# Mutating a nanobody against an MmcQ/YjbR family protein

The target is an MmcQ/YjbR family DNA-binding protein from Bacillota.

Target sequence: MNRNNFINYLQQEYICDVDYPWEKYPDYVVIRRRDNQKWFAGIFAIKGYQLGQDTNEPMDVVNLKCEPDLIPNLIRESGIYPAYHMNKQHWISMDIERYEDIEKLKMLVDMSYRLVGKK

The binder is a 125-residue nanobody with this starting sequence: QVQLQESGGGLVQAGGSLRLSCAASGRTFSFDAMGWFRQAPGKEREFVAAIDLSDGSTKYVDSVKGRFTISRDNSKNTVYLEMNSLKPEDTAVYYCGAMPEFYSEKDMGILTEYWGQGTQVTVSS

Here is the predicted structure of the unmutated complex.
């Protein structure tokens, strides 16, 4: 799913606010639950080596909060990684454009949305 | 919007002590961790200490362990950094940061959403 279509999907499906907290990184966006202002999706334009890939190619990733017990199996899938600059025990990074199972991506977004609401 | 205001910096002799404060205002419910970072001239900002606002868990960079103590007062939306046995290498601008979740010390500064303006700490020899 391309980055802009993914952001549009989130805005259609969730009561959320889109925020750009980092002037230094204008392509870094967070999607916050409106009720508590906690972000359940962080969308970052990065390079593959920043997730330990053997490439300099650009990628758009989403950081999602995840049940800790699921993370070891999830990060074995192509397009799912230990989180970019967040707690790898609680978050994953997903390649938005190259991850093929769109329904699983949507389910993982729902999990993140629910989990950030528990606090 | 979240605003962070540091205070308590100043000039102190080596071996001395300072206590920094960081008062948070605005939508303080939108983050679950606060921390201190420092930047010496010509260097990158580095992690110093952080605290989980919900359970009080703390982390410190090795160079300050046993000398610095981070604490919180949730009723005032304030965190503190008590700095003891100060050394000239502790000289820096100290920044307060707020972040969505408590995590590893090396990664905390990159996705920190809110920063204070900083407070200068100068330790003379």

The site spans strands and loops, mixing aromatic residues such as Trp22, Trp39 and His85 with basic ones such as Arg32, Lys38 and Lys88. Numbering runs sequentially along each chain, without an antibody numbering scheme. All structures and binding effects here are computed, not measured. Each variant mutates the baseline, meaning the best nanobody so far.

1. What does p.Asp32Met do in CDR1? It is expected to reduce affinity. The binder's Asp32 forms salt bridges with target Lys38 and Lys119, which neutral methionine cannot replace. The variant has no reliable pose, so charge loss is only a likely explanation.

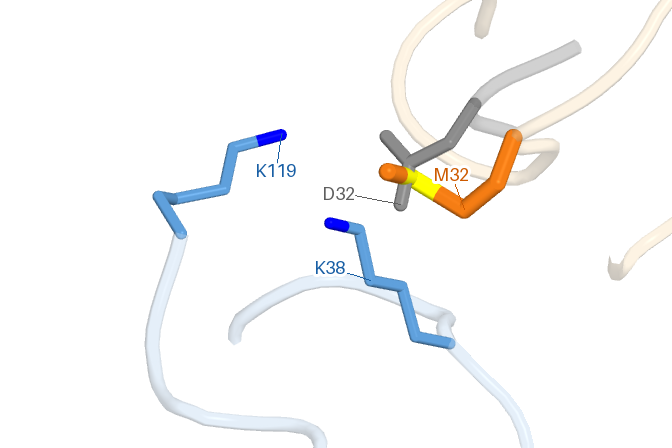
The p.Asp32Met mutation with target Lys38 and Lys119; in close-ups, the old side chain is gray, the new one orange and target residues blue. The close-ups each come from a single predicted structure, whose polar contacts are dashed; the text follows the consensus of the predictions, so the two can differ.

2. How does p.Tyr103Phe fare in CDR3? Affinity is expected to drop. Tyrosine rests against target Met86 and Asn87, and phenylalanine lacks only its hydroxyl. A polar tip may suit this spot, though the old contacts don't establish that and the new pose is uncertain.

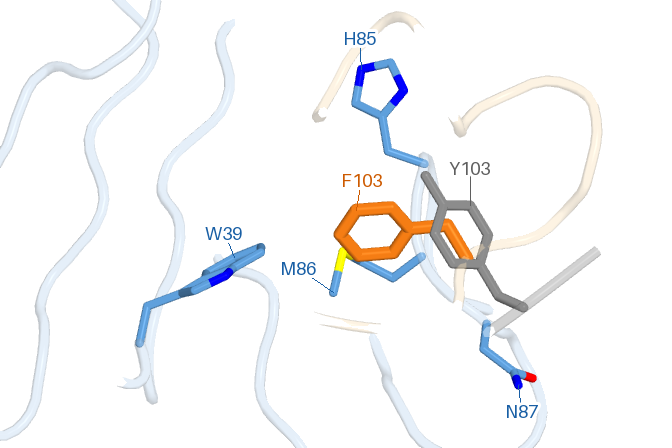
The p.Tyr103Phe mutation with target Trp39, His85, Met86 and Asn87.

3. What about p.Leu111Asn, also in CDR3? A large reduction in affinity is expected. Leucine nestles among target Trp22, Tyr28, Phe44, His85 and Met86. Polar asparagine is probably a poor match for this largely hydrophobic pocket, and no dependable pose emerges.

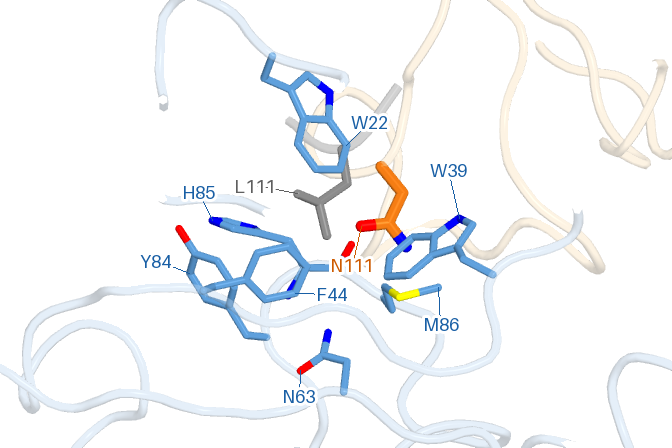
The p.Leu111Asn variant laid onto the baseline's pose, with target Trp22, Phe44, His85, Met86 and nearby residues.

4. What happens next door with p.Ile110Ala? Expected affinity is essentially unchanged. Both side chains touch target His85, suggesting that isoleucine's extra bulk adds little. The baseline keeps isoleucine.

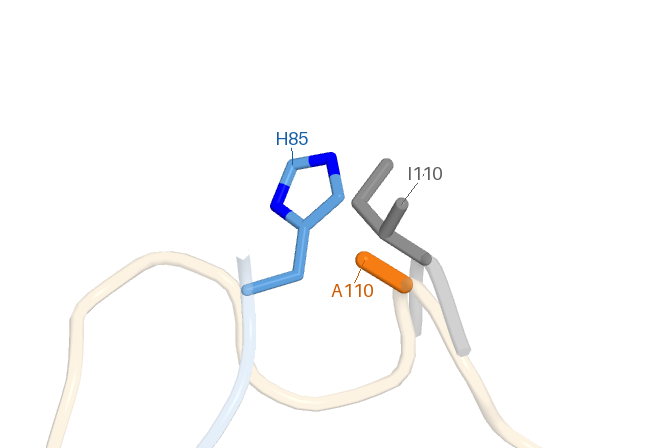
The p.Ile110Ala mutation with target His85.

5. How do p.Arg27Thr and p.Ser30Leu behave together in CDR1? The pair is expected to reduce affinity sharply. Both original residues lie against target Gln37, and arginine also hydrogen-bonds to it. The mutations may disturb this polar patch, but the pose is unresolved and neither can be blamed individually.

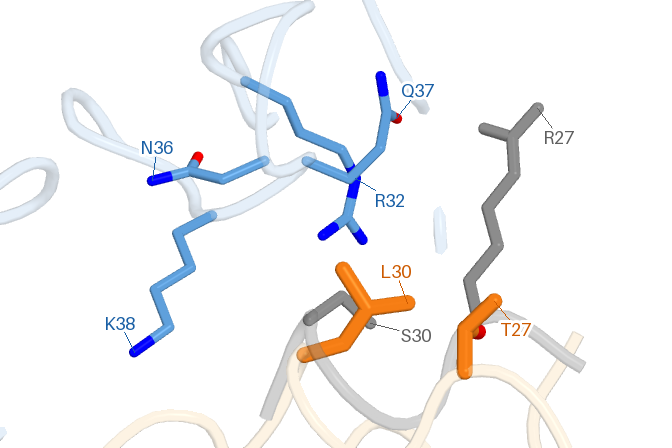
The p.Arg27Thr and p.Ser30Leu mutations with target Arg32, Asn36, Gln37 and Lys38.

6. What is the effect of p.Thr112Leu in CDR3? Lower affinity is expected. Threonine hydrogen-bonds to target Trp22 through its backbone, which leucine could also do. With no trustworthy pose for the variant, the contacts leave the loss unexplained.

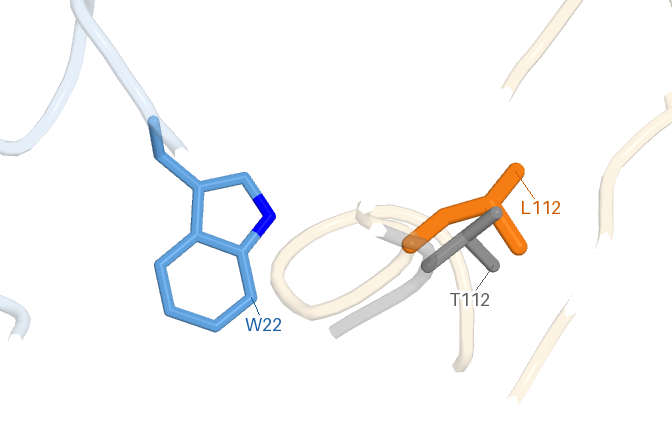
The p.Thr112Leu mutation with target Trp22.

7. And p.Glu113Ser, one position along? It is expected to reduce affinity greatly. Glutamate forms a salt bridge with target Arg32, and serine has neither its charge nor its reach. That probably matters, although the variant cannot be placed with confidence.

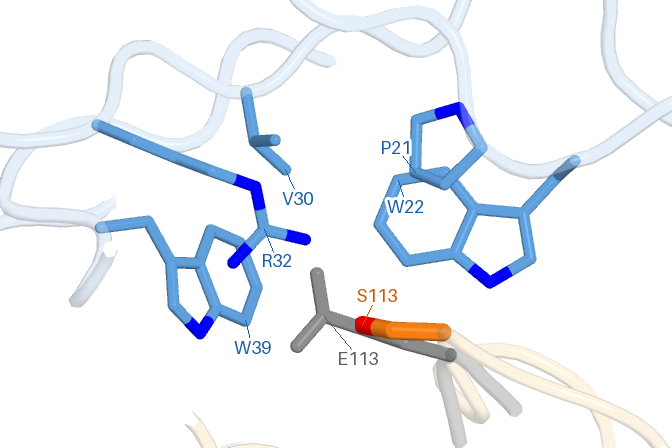
The p.Glu113Ser mutation with target Arg32, Trp22 and nearby residues.

8. What comes of combining p.Phe29Ser in CDR1 with p.Pro100Ala in CDR3? This is expected to enhance affinity greatly. Phenylalanine lies against target Asn36 and Gln37, whereas serine hydrogen-bonds to the Asn36 backbone. Alanine keeps proline's contact with target Trp39, and binder Glu113 gains contacts with target Pro21 and Trp22. The loops may settle better, but credit cannot be divided. Both mutations enter the baseline.

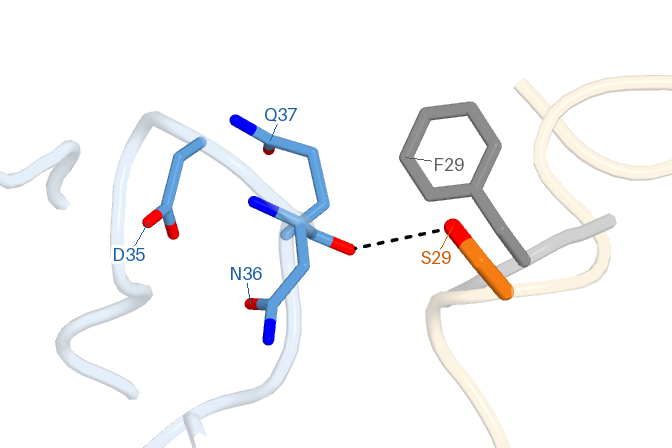
The p.Phe29Ser mutation with target Asp35, Asn36 and Gln37.

9. How does p.Arg27Asn compare with this baseline? Affinity is expected to stay about level. Asparagine sits against target Gln37, as arginine does, so a positive charge seems dispensable here. Arginine stays.

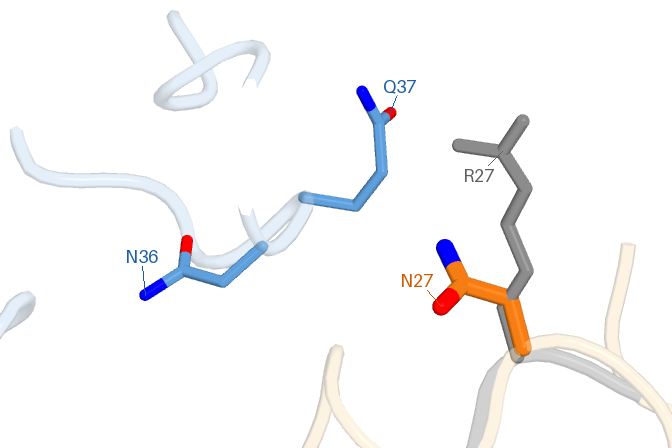
The p.Arg27Asn mutation with target Asn36 and Gln37.

10. What does p.Leu111Phe bring? It is expected to reduce affinity. The ring keeps all of leucine's partners and adds target Tyr84, but binder Glu101 stops packing against target His90. The larger side chain may fit the pocket only by shifting CDR3.

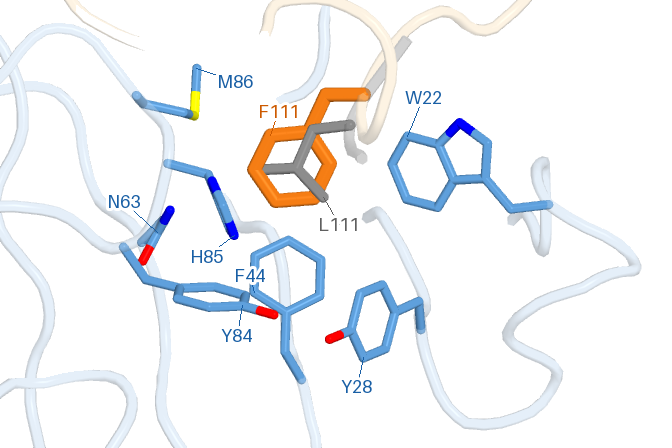
The p.Leu111Phe mutation with target Trp22, Tyr28, Phe44, Tyr84 and nearby residues.

11. Where does p.Glu113Met lead? Affinity is expected to fall steeply. Methionine preserves the packing with target Pro21 and Trp22 but loses the Arg32 salt bridge. Elsewhere, binder Glu101 lets go of target His90, while binder Asp107 gains a hydrogen bond to target His85. Together with the serine result, this points to charge as the key feature at 113.

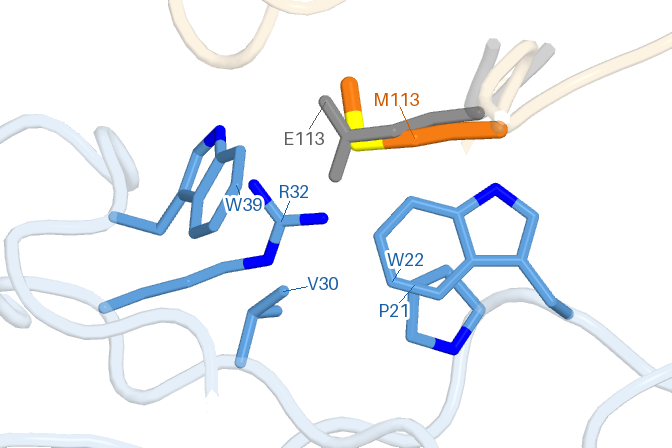
The p.Glu113Met mutation with target Pro21, Trp22, Arg32 and nearby residues.

12. What about p.Glu101Asp in CDR3? Enhanced affinity is expected. Aspartate retains the hydrogen bonds to target Asn87 and Trp91, and trades contact with His90 for packing on Trp91. Binder Phe102 gains a backbone-to-backbone hydrogen bond with target Asn87, and binder Asp107 bonds to target His85, though binder Glu113 leaves target Pro21. The shorter acid may draw the loop closer, and it joins the baseline.

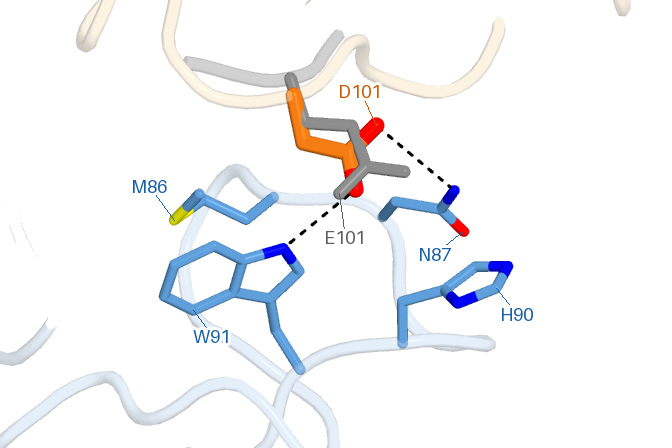
The p.Glu101Asp mutation with target Met86, Asn87, His90 and Trp91.

13. How do p.Thr112Val and p.Glu113Val fare as a pair? They are expected to reduce affinity substantially. Val112 keeps the backbone bond to target Trp22, but Val113 touches target Trp39 in place of Trp22 and Arg32. The hydrogen bonds just gained by binder Phe102 and Asp107 disappear. Losing the salt bridge fits the earlier results at 113, although Val112 may contribute.

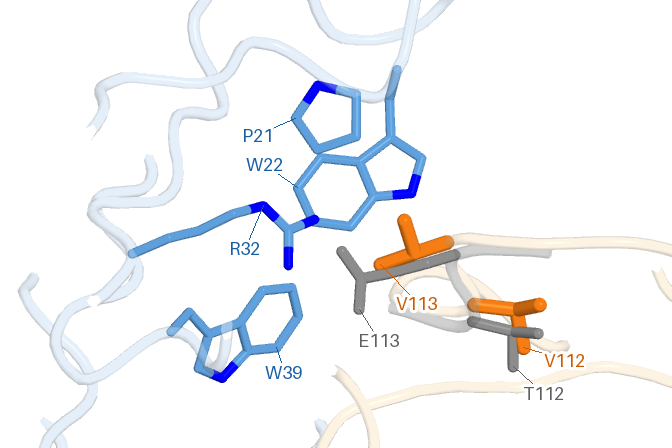
The p.Thr112Val and p.Glu113Val mutations with target Pro21, Trp22, Arg32 and Trp39.

14. What follows from p.Arg27Glu? A large loss of affinity is expected. In this baseline, arginine hydrogen-bonds to and lies against target Gln37, despite the like charge of target Arg32 nearby. Glutamate only grazes Gln37, and binder Asp101 loses its bond to target Asn87. Since asparagine is tolerated, the trouble may be the negative charge or the weakened Gln37 contact.

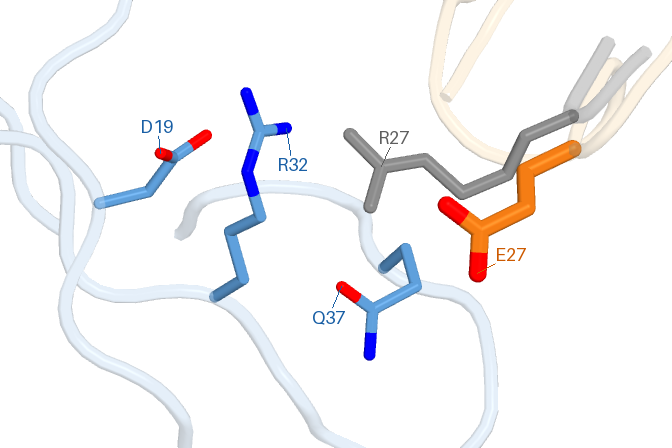
The p.Arg27Glu mutation with target Asp19, Arg32 and Gln37.

15. What does p.Asp32Glu do? It is expected to reduce affinity sharply. Glutamate keeps the salt bridge to target Lys38 and adds one to Lys65, yet binder Asp101 and Asp107 lose their hydrogen bonds to target Asn87 and His85, respectively. The longer side chain may nudge the nanobody out of position, so length seems to matter alongside charge.

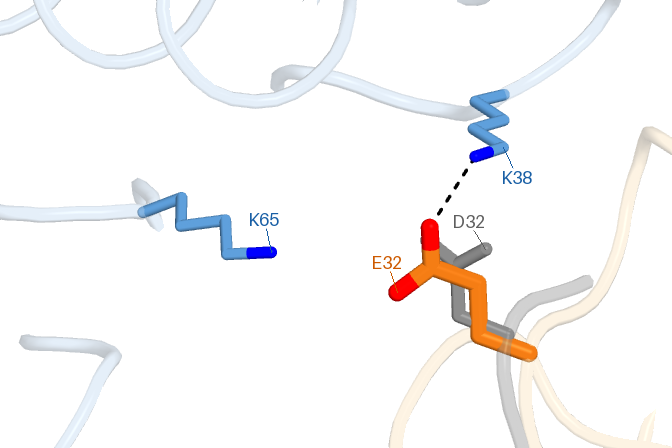
The p.Asp32Glu mutation with target Lys38 and Lys65.

16. How does p.Asp101Phe turn out? Expected affinity is much lower. The ring contacts target Trp39, Met86, Trp91 and Val116 but gives up aspartate's hydrogen bonds to Asn87 and Trp91. Binder Ser29, Asp32 and Ala100 each lose a contact too, suggesting that bulk here unsettles both loops.

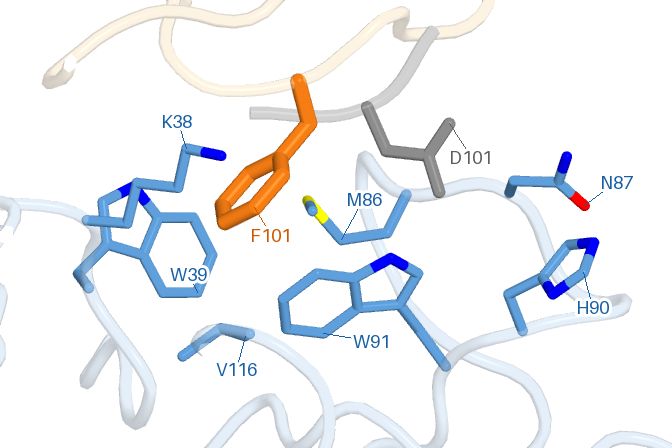
The p.Asp101Phe mutation with target Trp39, Met86, Asn87, Trp91 and nearby residues.

17. What happens with p.Ser29Phe in CDR1 plus p.Met99Gln in CDR3? Affinity is expected to decline greatly. Restoring phenylalanine removes the serine that bonds to the backbone of target Asn36, while binder Met99 has no consistent target contact. This fits a preference for serine at 29, but the pose is uncertain and glutamine could also alter CDR3.

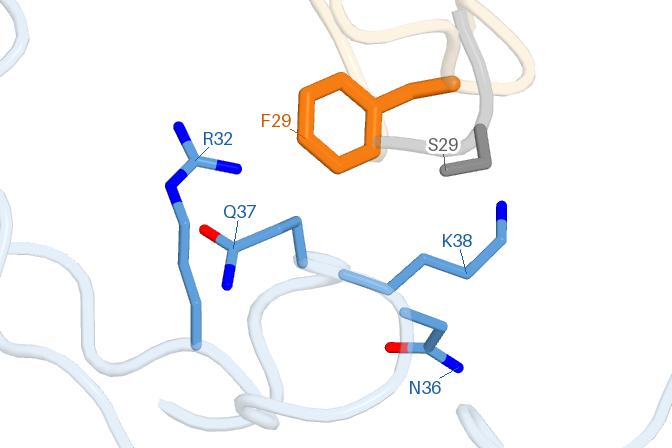
The p.Ser29Phe mutation with target Arg32, Asn36, Gln37 and Lys38.

18. What is the result of p.Tyr103Glu? It is expected to enhance affinity. Glutamate keeps tyrosine's packing against target His85 and Met86, adding a hydrogen bond to His85 and a salt bridge to Lys88. These apparently outweigh binder Asp107 losing His85 and binder Asp101 losing its bond to target Asn87. As the phenylalanine variant suggests, polarity seems more useful here than a ring. The mutation is kept.

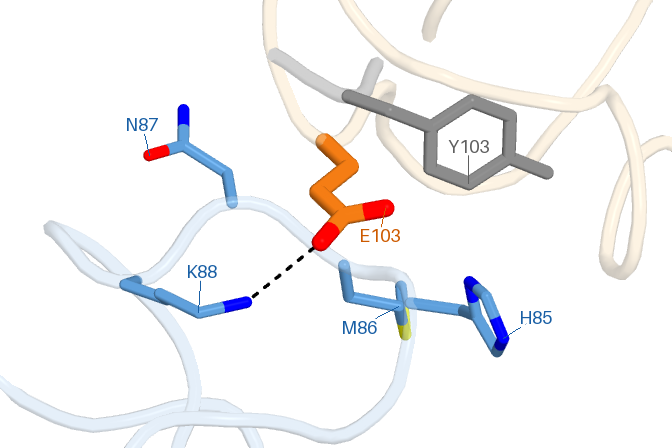
The p.Tyr103Glu mutation with target His85, Met86, Asn87 and Lys88.

The best design carries p.Phe29Ser, p.Pro100Ala, p.Glu101Asp and p.Tyr103Glu. Its interface is confidently modelled, and its expected affinity is far above that of the starting nanobody.

Final sequence: QVQLQESGGGLVQAGGSLRLSCAASGRTSSFDAMGWFRQAPGKEREFVAAIDLSDGSTKYVDSVKGRFTISRDNSKNTVYLEMNSLKPEDTAVYYCGAMADFESEKDMGILTEYWGQGTQVTVSS

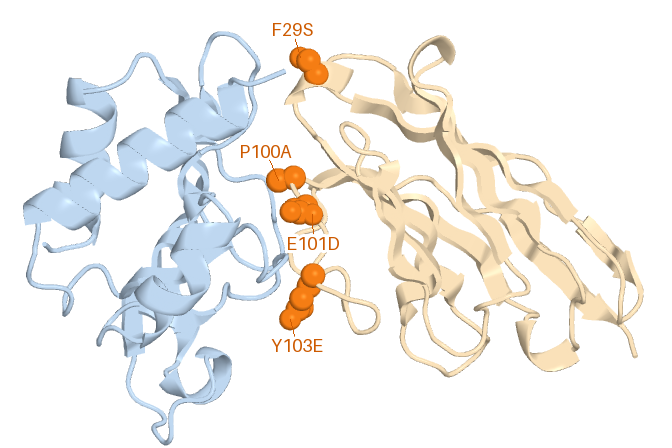
The final complex, with the target pale blue, the binder pale orange and side chains that differ from the start as orange spheres.

So what does this target want? The predictions favor well-placed acids on the binder: Glu113 for target Arg32, Asp32 for target Lys38, Glu103 for target His85 and Lys88, and Asp101 for target Trp91. At 111 they favor leucine, a medium-sized hydrophobic side chain, for the pocket around target Trp22, Tyr28 and Phe44. Ser29 and Ala100 are favored as a pair, and Thr112 is best retained. There is some freedom at 110, which accepts alanine, and at 27, which accepts asparagine.

The predictions argue against removing the charge at 32 or 113, lengthening the acid at 32, placing glutamate at 27 or asparagine at 111, and using phenylalanine at 101, 103 or 111. An extra local contact is no guarantee of progress, especially when contacts elsewhere give way.